# Mutating an antibody against an AsnC family regulator

The target is an AsnC family transcriptional regulator from Loktanella, possibly one domain of it.

Target (residues unprefixed): MTTCVFVQIRCTPGTTYDVADAIALREIHSELYSTSGDFDLLMKAYVPTDRDVGHFINESVAGIKGIERTLTTLTFKAF

Starting antibody Fv (heavy chain H:, light chain L:, each numbered sequentially): VH: QVQLVQSGGGVVQPGRSLKLSCLASGYDFTEHGMNWVKQRPGRGLEWIGRINTRNGITHYNQDFKDRFTISRDKSKNTLYLQMNSLRPEDTAVYYCARLGIFRSADWGQGTLVTVSS VL: DIQMTQSPSTLSASVGDRVTITCKASENIGIRLSWYQQKPGKAPKLLIYGISNLHTGVPSRFSGSGSGTDFTLTISSLQPDDFATYYCGQASVSSSTFGQGTKVEVK

The predicted pose of the binder on its target:
């Protein structure tokens, strides 16, 4: 069983495509978009329900150069 | 500065094996997919396969999967291509490459393998 | 498997010509399209990634366009350094494929 989360990712300027490559090669995301505003990427991901969401996401992106911060949004219901 | 330095080529007889090496520097080796690409003389580029250097998971072009094995050594920042049961049509230049899904593309200098009787 | 088909296979051109090379994917590949330049005896070099983004140090006479399955590399005014073979390529997690190449040679 998994829960759906959305993760906004702020990247060091000029690194967004490199961060996207790292995310894709780690096979973290189900969907990945570039975005405007305070963040550069929006990632949809599924986290196993037996895992801490924050810890799982942090571990999943650990060591990727160019990530400055993340903001994870939990979901409760799909409409 | 990204550098990919290749070694291990040469002339071998059909049916023999050869292991190619690619030493990577100037980036975090464990955060990128690494690839091997074949180019026969006067021909185009042919992707052999990719390894996720972080976890060792590989993907192969089916034409090569039964005879070629990609591996890496994280402690040496080195990518390998093991080529078995070599045939004359395996005569080619072999490139290691950091080919991203969306961006990154750095290529080694190429290694010539000649398979002849 | 995703097939990448380039045209033309060979193109004769003169310095100053506008050169256009096309690449067609067998299925929608999104933005996962790159262009490479290769000179004899040398490794390929990245020119363009994500359909239209110039790689660092690539002259502005190179441009890329297209979407989905149909892509174009354009050289607005061919220079002596541009006589080479050009490849399109696509990548996914599980595979990569290249077009068969387009040789741009002196007319």
């Amino acid at each position: 069983m998994t829960t759906c989360v959305f993760v906004q990712i702020r990247c060091t300027p000029g690194t967004t495509y490199d961060v996207a490559d790292a995310i894709a090669l780690r096979e973290i995301h189900s969907e990945l978009y570039s975005t405007s505003g305070d963040f550069d990427l929006l990632m949809k991901a599924y986290v196993p329900t037996d895992r801490d969401v924050g810890h799982f996401i942090n571990e999943s992106v650990a060591g990727i150069k160019g990530i400055e911060r993340t903001l994870t949004t939990l979901t409760f219901k799909a409409f | 500065q990204v550098q990919l330095v290749q070694s291990g080529g040469g002339v071998v007889q059909p049916g023999r094996s050869l292991k190619l090496s690619c030493l990577a520097s100037g980036y975090d080796f464990t955060e990128h997919g690494m690839n091997w690409v074949k180019q026969r003389p006067g021909r185009g580029l042919e992707w052999i396969g990719r390894i996720n250097t972080r976890n060792g998971i590989t993907h192969y072009n089916q034409d090569f999967k039964d005879r070629f094995t990609i591996s890496r050594d994280k402690s040496k920042n080195t990518l390998y291509l093991q080529m078995n049961s070599l045939r004359p049509e395996d005569t080619a230049v072999y490139y290691c490459a950091r080919l991203g899904i969306f961006r990154s593309a750095d290529w080694g200098q190429g290694t010539l393998v000649t398979v002849s009787s | 498997d995703i097939q990448m088909t380039q045209s033309p296979s060979t193109l004769s051109a003169s310095v100053g010509d506008r050169v256009t090379i096309t690449c067609k994917a067998s299925e929608n590949i999104g933005i996962r399209l790159s262009w490479y330049q290769q000179k004899p005896g040398k490794a390929p070099k990245l020119l363009i990634y994500g359909i239209s983004n110039l790689h660092t140090g690539v002259p502005s006479r190179f441009s890329g366009s297209g979407s989905g399955t149909d892509f174009t590399l354009t050289i607005s005014s061919l220079q002596p350094d541009d006589f080479a073979t050009y490849y399109c390529g696509q990548a996914s997690v599980s595979s990569s494929t290249f077009g068969q190449g387009t040789k741009v040679e002196v007319k």

All structures and binding effects here are computed rather than measured.

## H:E31M + H:F102R

What happens when one charge is removed and another added?

Prediction: Computed binding goes down sharply. The starting design's H:E31 forms a salt bridge with R26, and H:F102 in CDR-H3 lies against helical A20 and D21. Losing either interaction could matter, but the variant has no reliable placement.

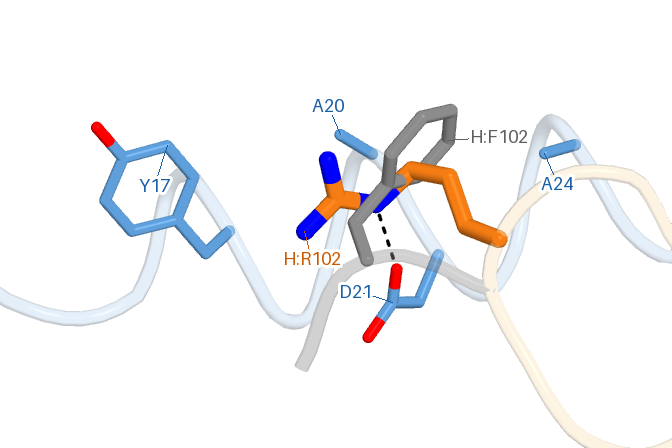
H:F102R near Y17, A20, D21 and A24, with old side chains gray, new ones orange and target residues blue. Each close-up shows one of several predicted models, with close polar atoms joined by dashes; some don't hold up in repeat predictions, and the text doesn't count them.

## H:N55K + H:S104E + L:Y49F

How do two added charges and a trimmed tyrosine fare?

Prediction: They are predicted to strengthen binding, giving the best design so far. H:E104 keeps the backbone hydrogen bond to D21 despite their like charges, and framework L:F49 still meets Y17. Neither residue at H:55 makes steady contact. H:I57 and H:H59 newly reach E27, which may explain the gain.

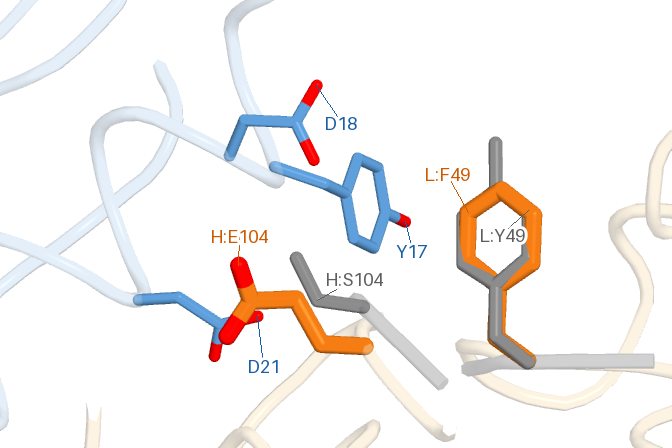
H:S104E and L:Y49F with Y17, D18 and D21.

## H:F102L + H:R103F + L:N53S

What follows from changing CDR-H3 and CDR-L2 together?

Prediction: The variant is predicted to be severely damaging, and its pose is uncertain. H:R103 pairs with D18, rests on Y17 and hydrogen-bonds to G14's backbone; phenylalanine cannot supply those polar interactions. The H:F102 ring and L:N53's hydrogen bond to Y17 are also at stake.

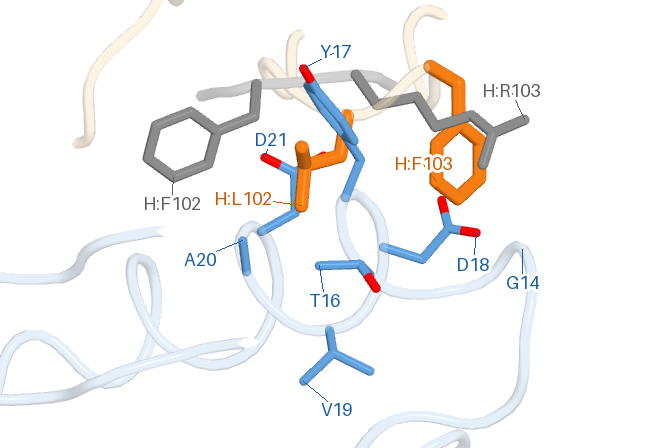
H:F102L and H:R103F, overlaid on the earlier pose, near Y17, D18, A20 and D21.

## H:G33R + H:R103K + L:F49M

What do arginine, lysine and methionine do here?

Prediction: Computed binding falls steeply, leaving no dependable pose. Arginine replaces a glycine that grazes L25. Lysine keeps H:R103's charge but offers fewer hydrogen bonds, and methionine removes a ring beside Y17. Their effects cannot be separated.

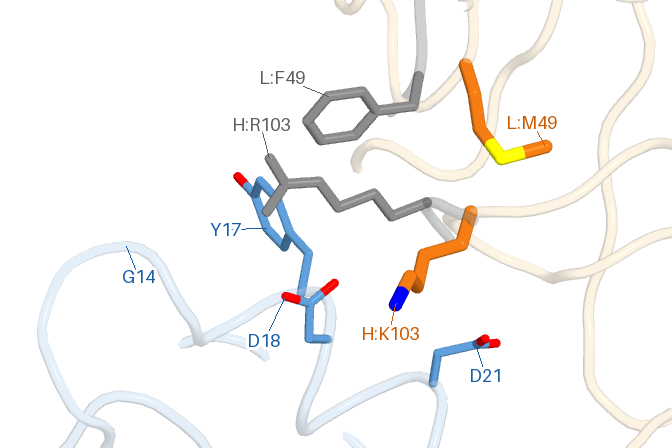
H:R103K and L:F49M with G14, Y17, D18 and D21.

## H:E104S + L:F49Y + L:S96A

What if two starting residues return, alongside an alanine?

Prediction: This is predicted to weaken binding. H:S104 only skims D18 and D21, without the backbone hydrogen bond, and H:I57 leaves E27. L:Y49 still meets Y17, while L:96 makes no steady contact either way. The result suggests that H:E104, L:F49 or both help.

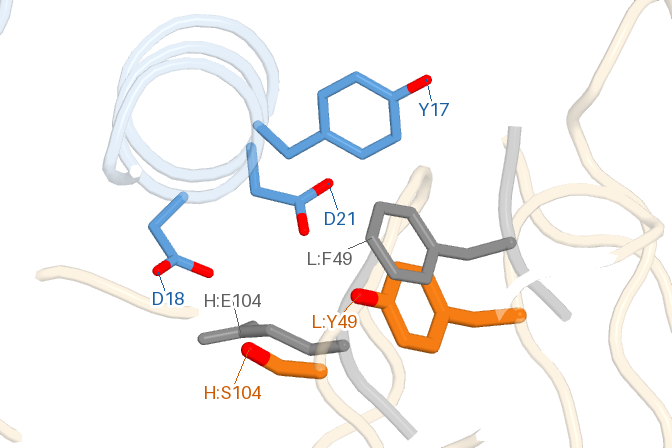
H:E104S and L:F49Y beside Y17, D18 and D21.

## H:H59F + H:G100A

How does a less polar ring fare with an added methyl group?

Prediction: The pair is predicted to weaken binding greatly, and no clear pose emerges. Phenylalanine cannot make H:H59's hydrogen bond to E27. Alanine may crowd CDR-H3 where H:G100 brushes D21.

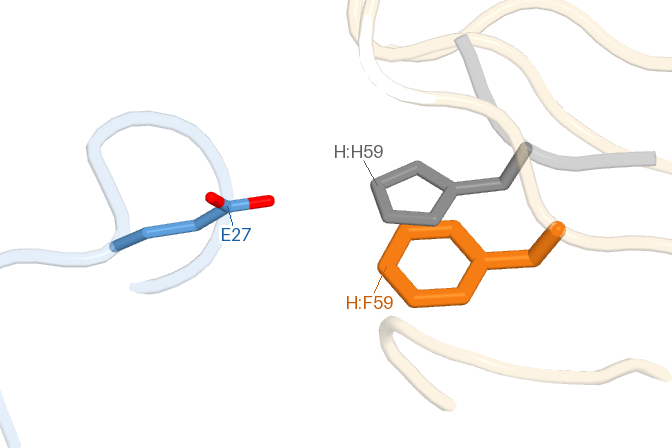
H:H59F beside E27.

## H:E31D + H:I57L

What comes of two conservative mutations?

Prediction: Computed binding goes up, making this the best design so far. H:D31 retains the R26 salt bridge, and H:L57 sits against E27 as isoleucine does. These matching contacts do not explain the gain.

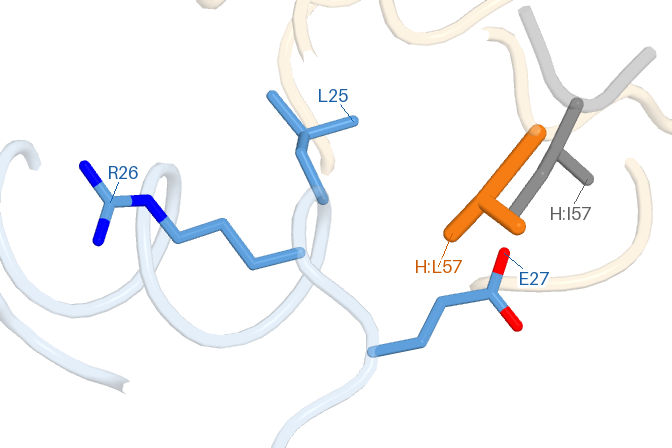
H:I57L with L25, R26 and E27.

## H:G100P + L:F49H

How are proline and histidine received?

Prediction: They are predicted to be highly damaging, with the binding position unresolved. Proline may distort the backbone at H:G100, close to D21 and L25. Histidine offers Y17 a smaller, more polar ring than L:F49.

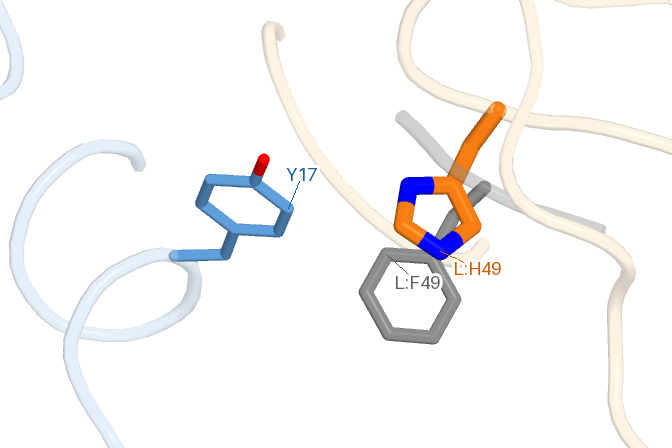
L:F49H next to Y17.

## H:G33F + H:L57R

What does enlarging residues in CDR-H1 and CDR-H2 do?

Prediction: It is predicted to be advantageous, and the variant becomes the best design so far. Where glycine scarcely reaches L25, H:F33 covers A24, L25 and E27, plausibly burying hydrophobic surface. H:R57 turns a packing contact with E27 into a salt bridge.

Nearby, H:N52 gains a hydrogen bond to E27, H:K55 gains one to R26's backbone, and H:R54 settles against L25. The H:D31–R26, H:I101–L25 and H:R103–G14 contacts disappear.

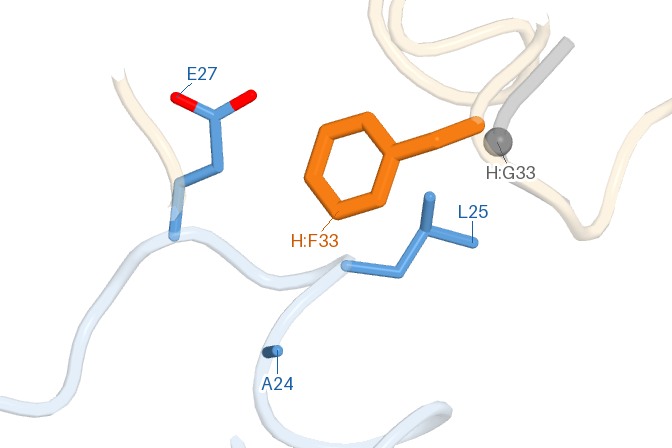
H:G33F with A24, L25 and E27.

## H:I101V + H:E104W

What if one CDR-H3 residue shrinks and another grows?

Prediction: Computed binding goes down. Valine preserves the A24 contact and backbone hydrogen bond to D21. Tryptophan leans on D21 but lacks H:E104's backbone hydrogen bond, while H:R54 stops packing against L25 and R26. Those losses may outweigh removing a like charge.

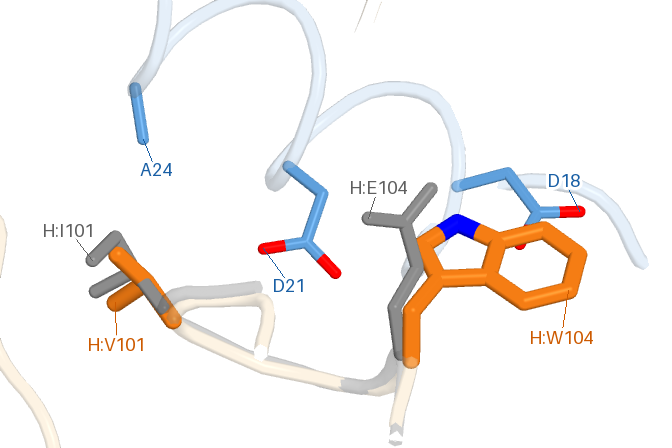
H:I101V and H:E104W near D18, D21 and A24.

## H:N52D + H:R54N + H:R57Q

What happens when CDR-H2 becomes more negative?

Prediction: Computed binding drops heavily, and the pose becomes unreliable. H:N52 hydrogen-bonds to L25's backbone and E27, whereas aspartate is a poor donor and may repel E27. The arginines' packing on L25 and R26 and salt bridge to E27 are also at stake.

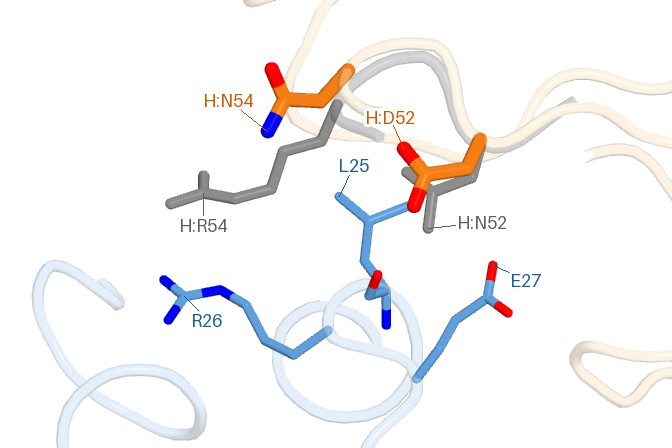
H:N52D and H:R54N, overlaid on the earlier pose, near L25, R26 and E27.

## H:R57E + L:I31V

How does a charge reversal fare with a shorter CDR-L1 residue?

Prediction: The pair is predicted to be tolerated, with little change, and is not carried forward. H:E57 loses the E27 salt bridge, L:V31 hardly reaches Y17, and L:N53's hydrogen bond goes. H:K55 shifts from R26 to E27 and H:D31 meets L25, perhaps compensating. The salt bridge appears dispensable.

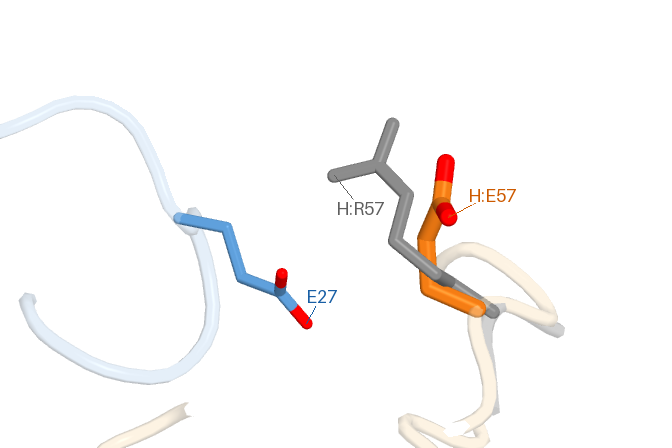
H:R57E beside E27.

## H:I101L + L:V93H

What do an isomer swap and a CDR-L3 histidine do?

Prediction: They are predicted to weaken binding sharply. Leucine keeps isoleucine's D21 and A24 contacts, but histidine loses L:V93's packing against E27. H:D31 gains contact with L25. These modest shifts leave the size of the drop unexplained.

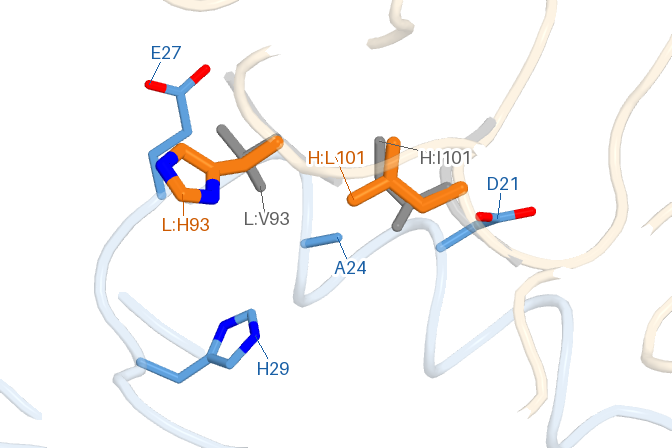
H:I101L and L:V93H with D21, A24, E27 and H29.

## H:F33L + L:F49L

What happens when two phenylalanines become leucines?

Prediction: Computed binding goes far down, without a trustworthy pose. Leucine is hydrophobic too, but may not match a broad ring against A24, L25 and E27 at H:33, or against Y17 at L:49.

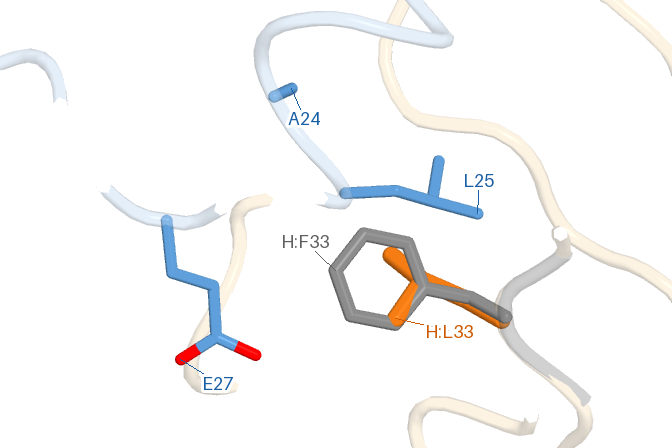
H:F33L near A24, L25 and E27.

## H:H32M + H:N52Y

How do methionine and tyrosine fare beside L25?

Prediction: The variant is predicted to be very damaging and cannot be placed with confidence. H:H32 makes only glancing contact with L25. Tyrosine may be too bulky to reproduce H:N52's hydrogen bonds to L25 and E27.

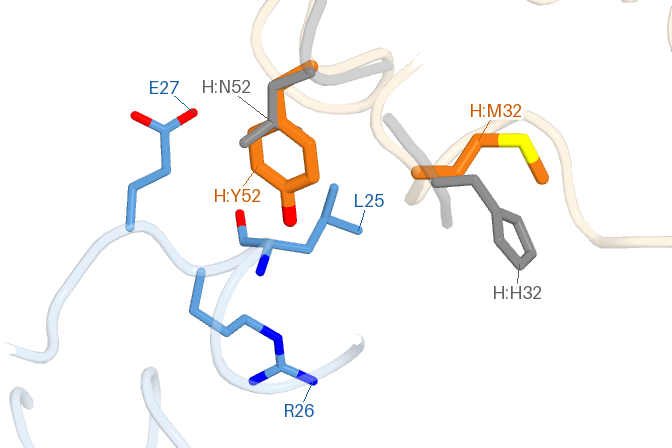
H:H32M and H:N52Y, overlaid on the earlier pose, near L25, R26 and E27.

## The overall best design

The best design carries H:E31D + H:G33F + H:N55K + H:I57R + H:S104E + L:Y49F. Its modelled interface is confident, and its predicted binding is far stronger than at the start.

Final sequence: VH: QVQLVQSGGGVVQPGRSLKLSCLASGYDFTDHFMNWVKQRPGRGLEWIGRINTRKGRTHYNQDFKDRFTISRDKSKNTLYLQMNSLRPEDTAVYYCARLGIFREADWGQGTLVTVSS VL: DIQMTQSPSTLSASVGDRVTITCKASENIGIRLSWYQQKPGKAPKLLIFGISNLHTGVPSRFSGSGSGTDFTLTISSLQPDDFATYYCGQASVSSSTFGQGTKVEVK

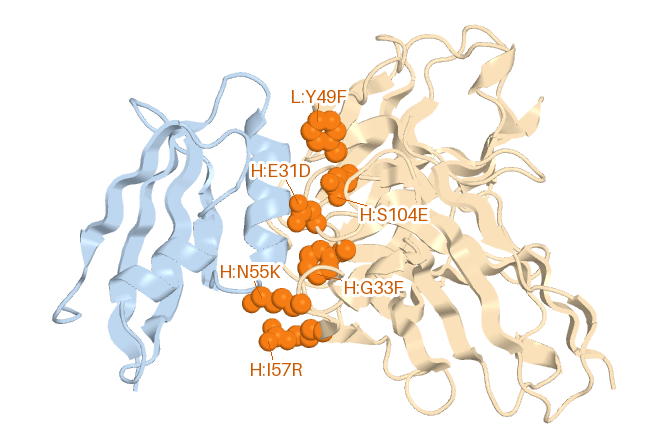
The final complex, with the target pale blue, the binder pale orange and mutated side chains as orange spheres.

## What this target wants

Along the target helix, the predictions favor CDR-H3 backbone hydrogen bonds to D21 from H:101 through H:104. They favor isoleucine at H:101 against A24, phenylalanine at H:102 against A20 and L32, arginine at H:103 for D18, and glutamate at H:104. Y17 is met by hydrophobic L:I31, aromatic L:F49 and polar L:N53.

Around L25, R26 and E27, they favor a ring at H:33, hydrogen bonding from H:N52, H:K55 and H:H59, and packing from H:R54 and L:V93. Charge at H:57 appears flexible.

The predictions argue against replacing H:G100, removing the interface phenylalanines, changing H:R103, or putting an acid or a large ring at H:52. Since every variant combines mutations, these single-position preferences remain inferences.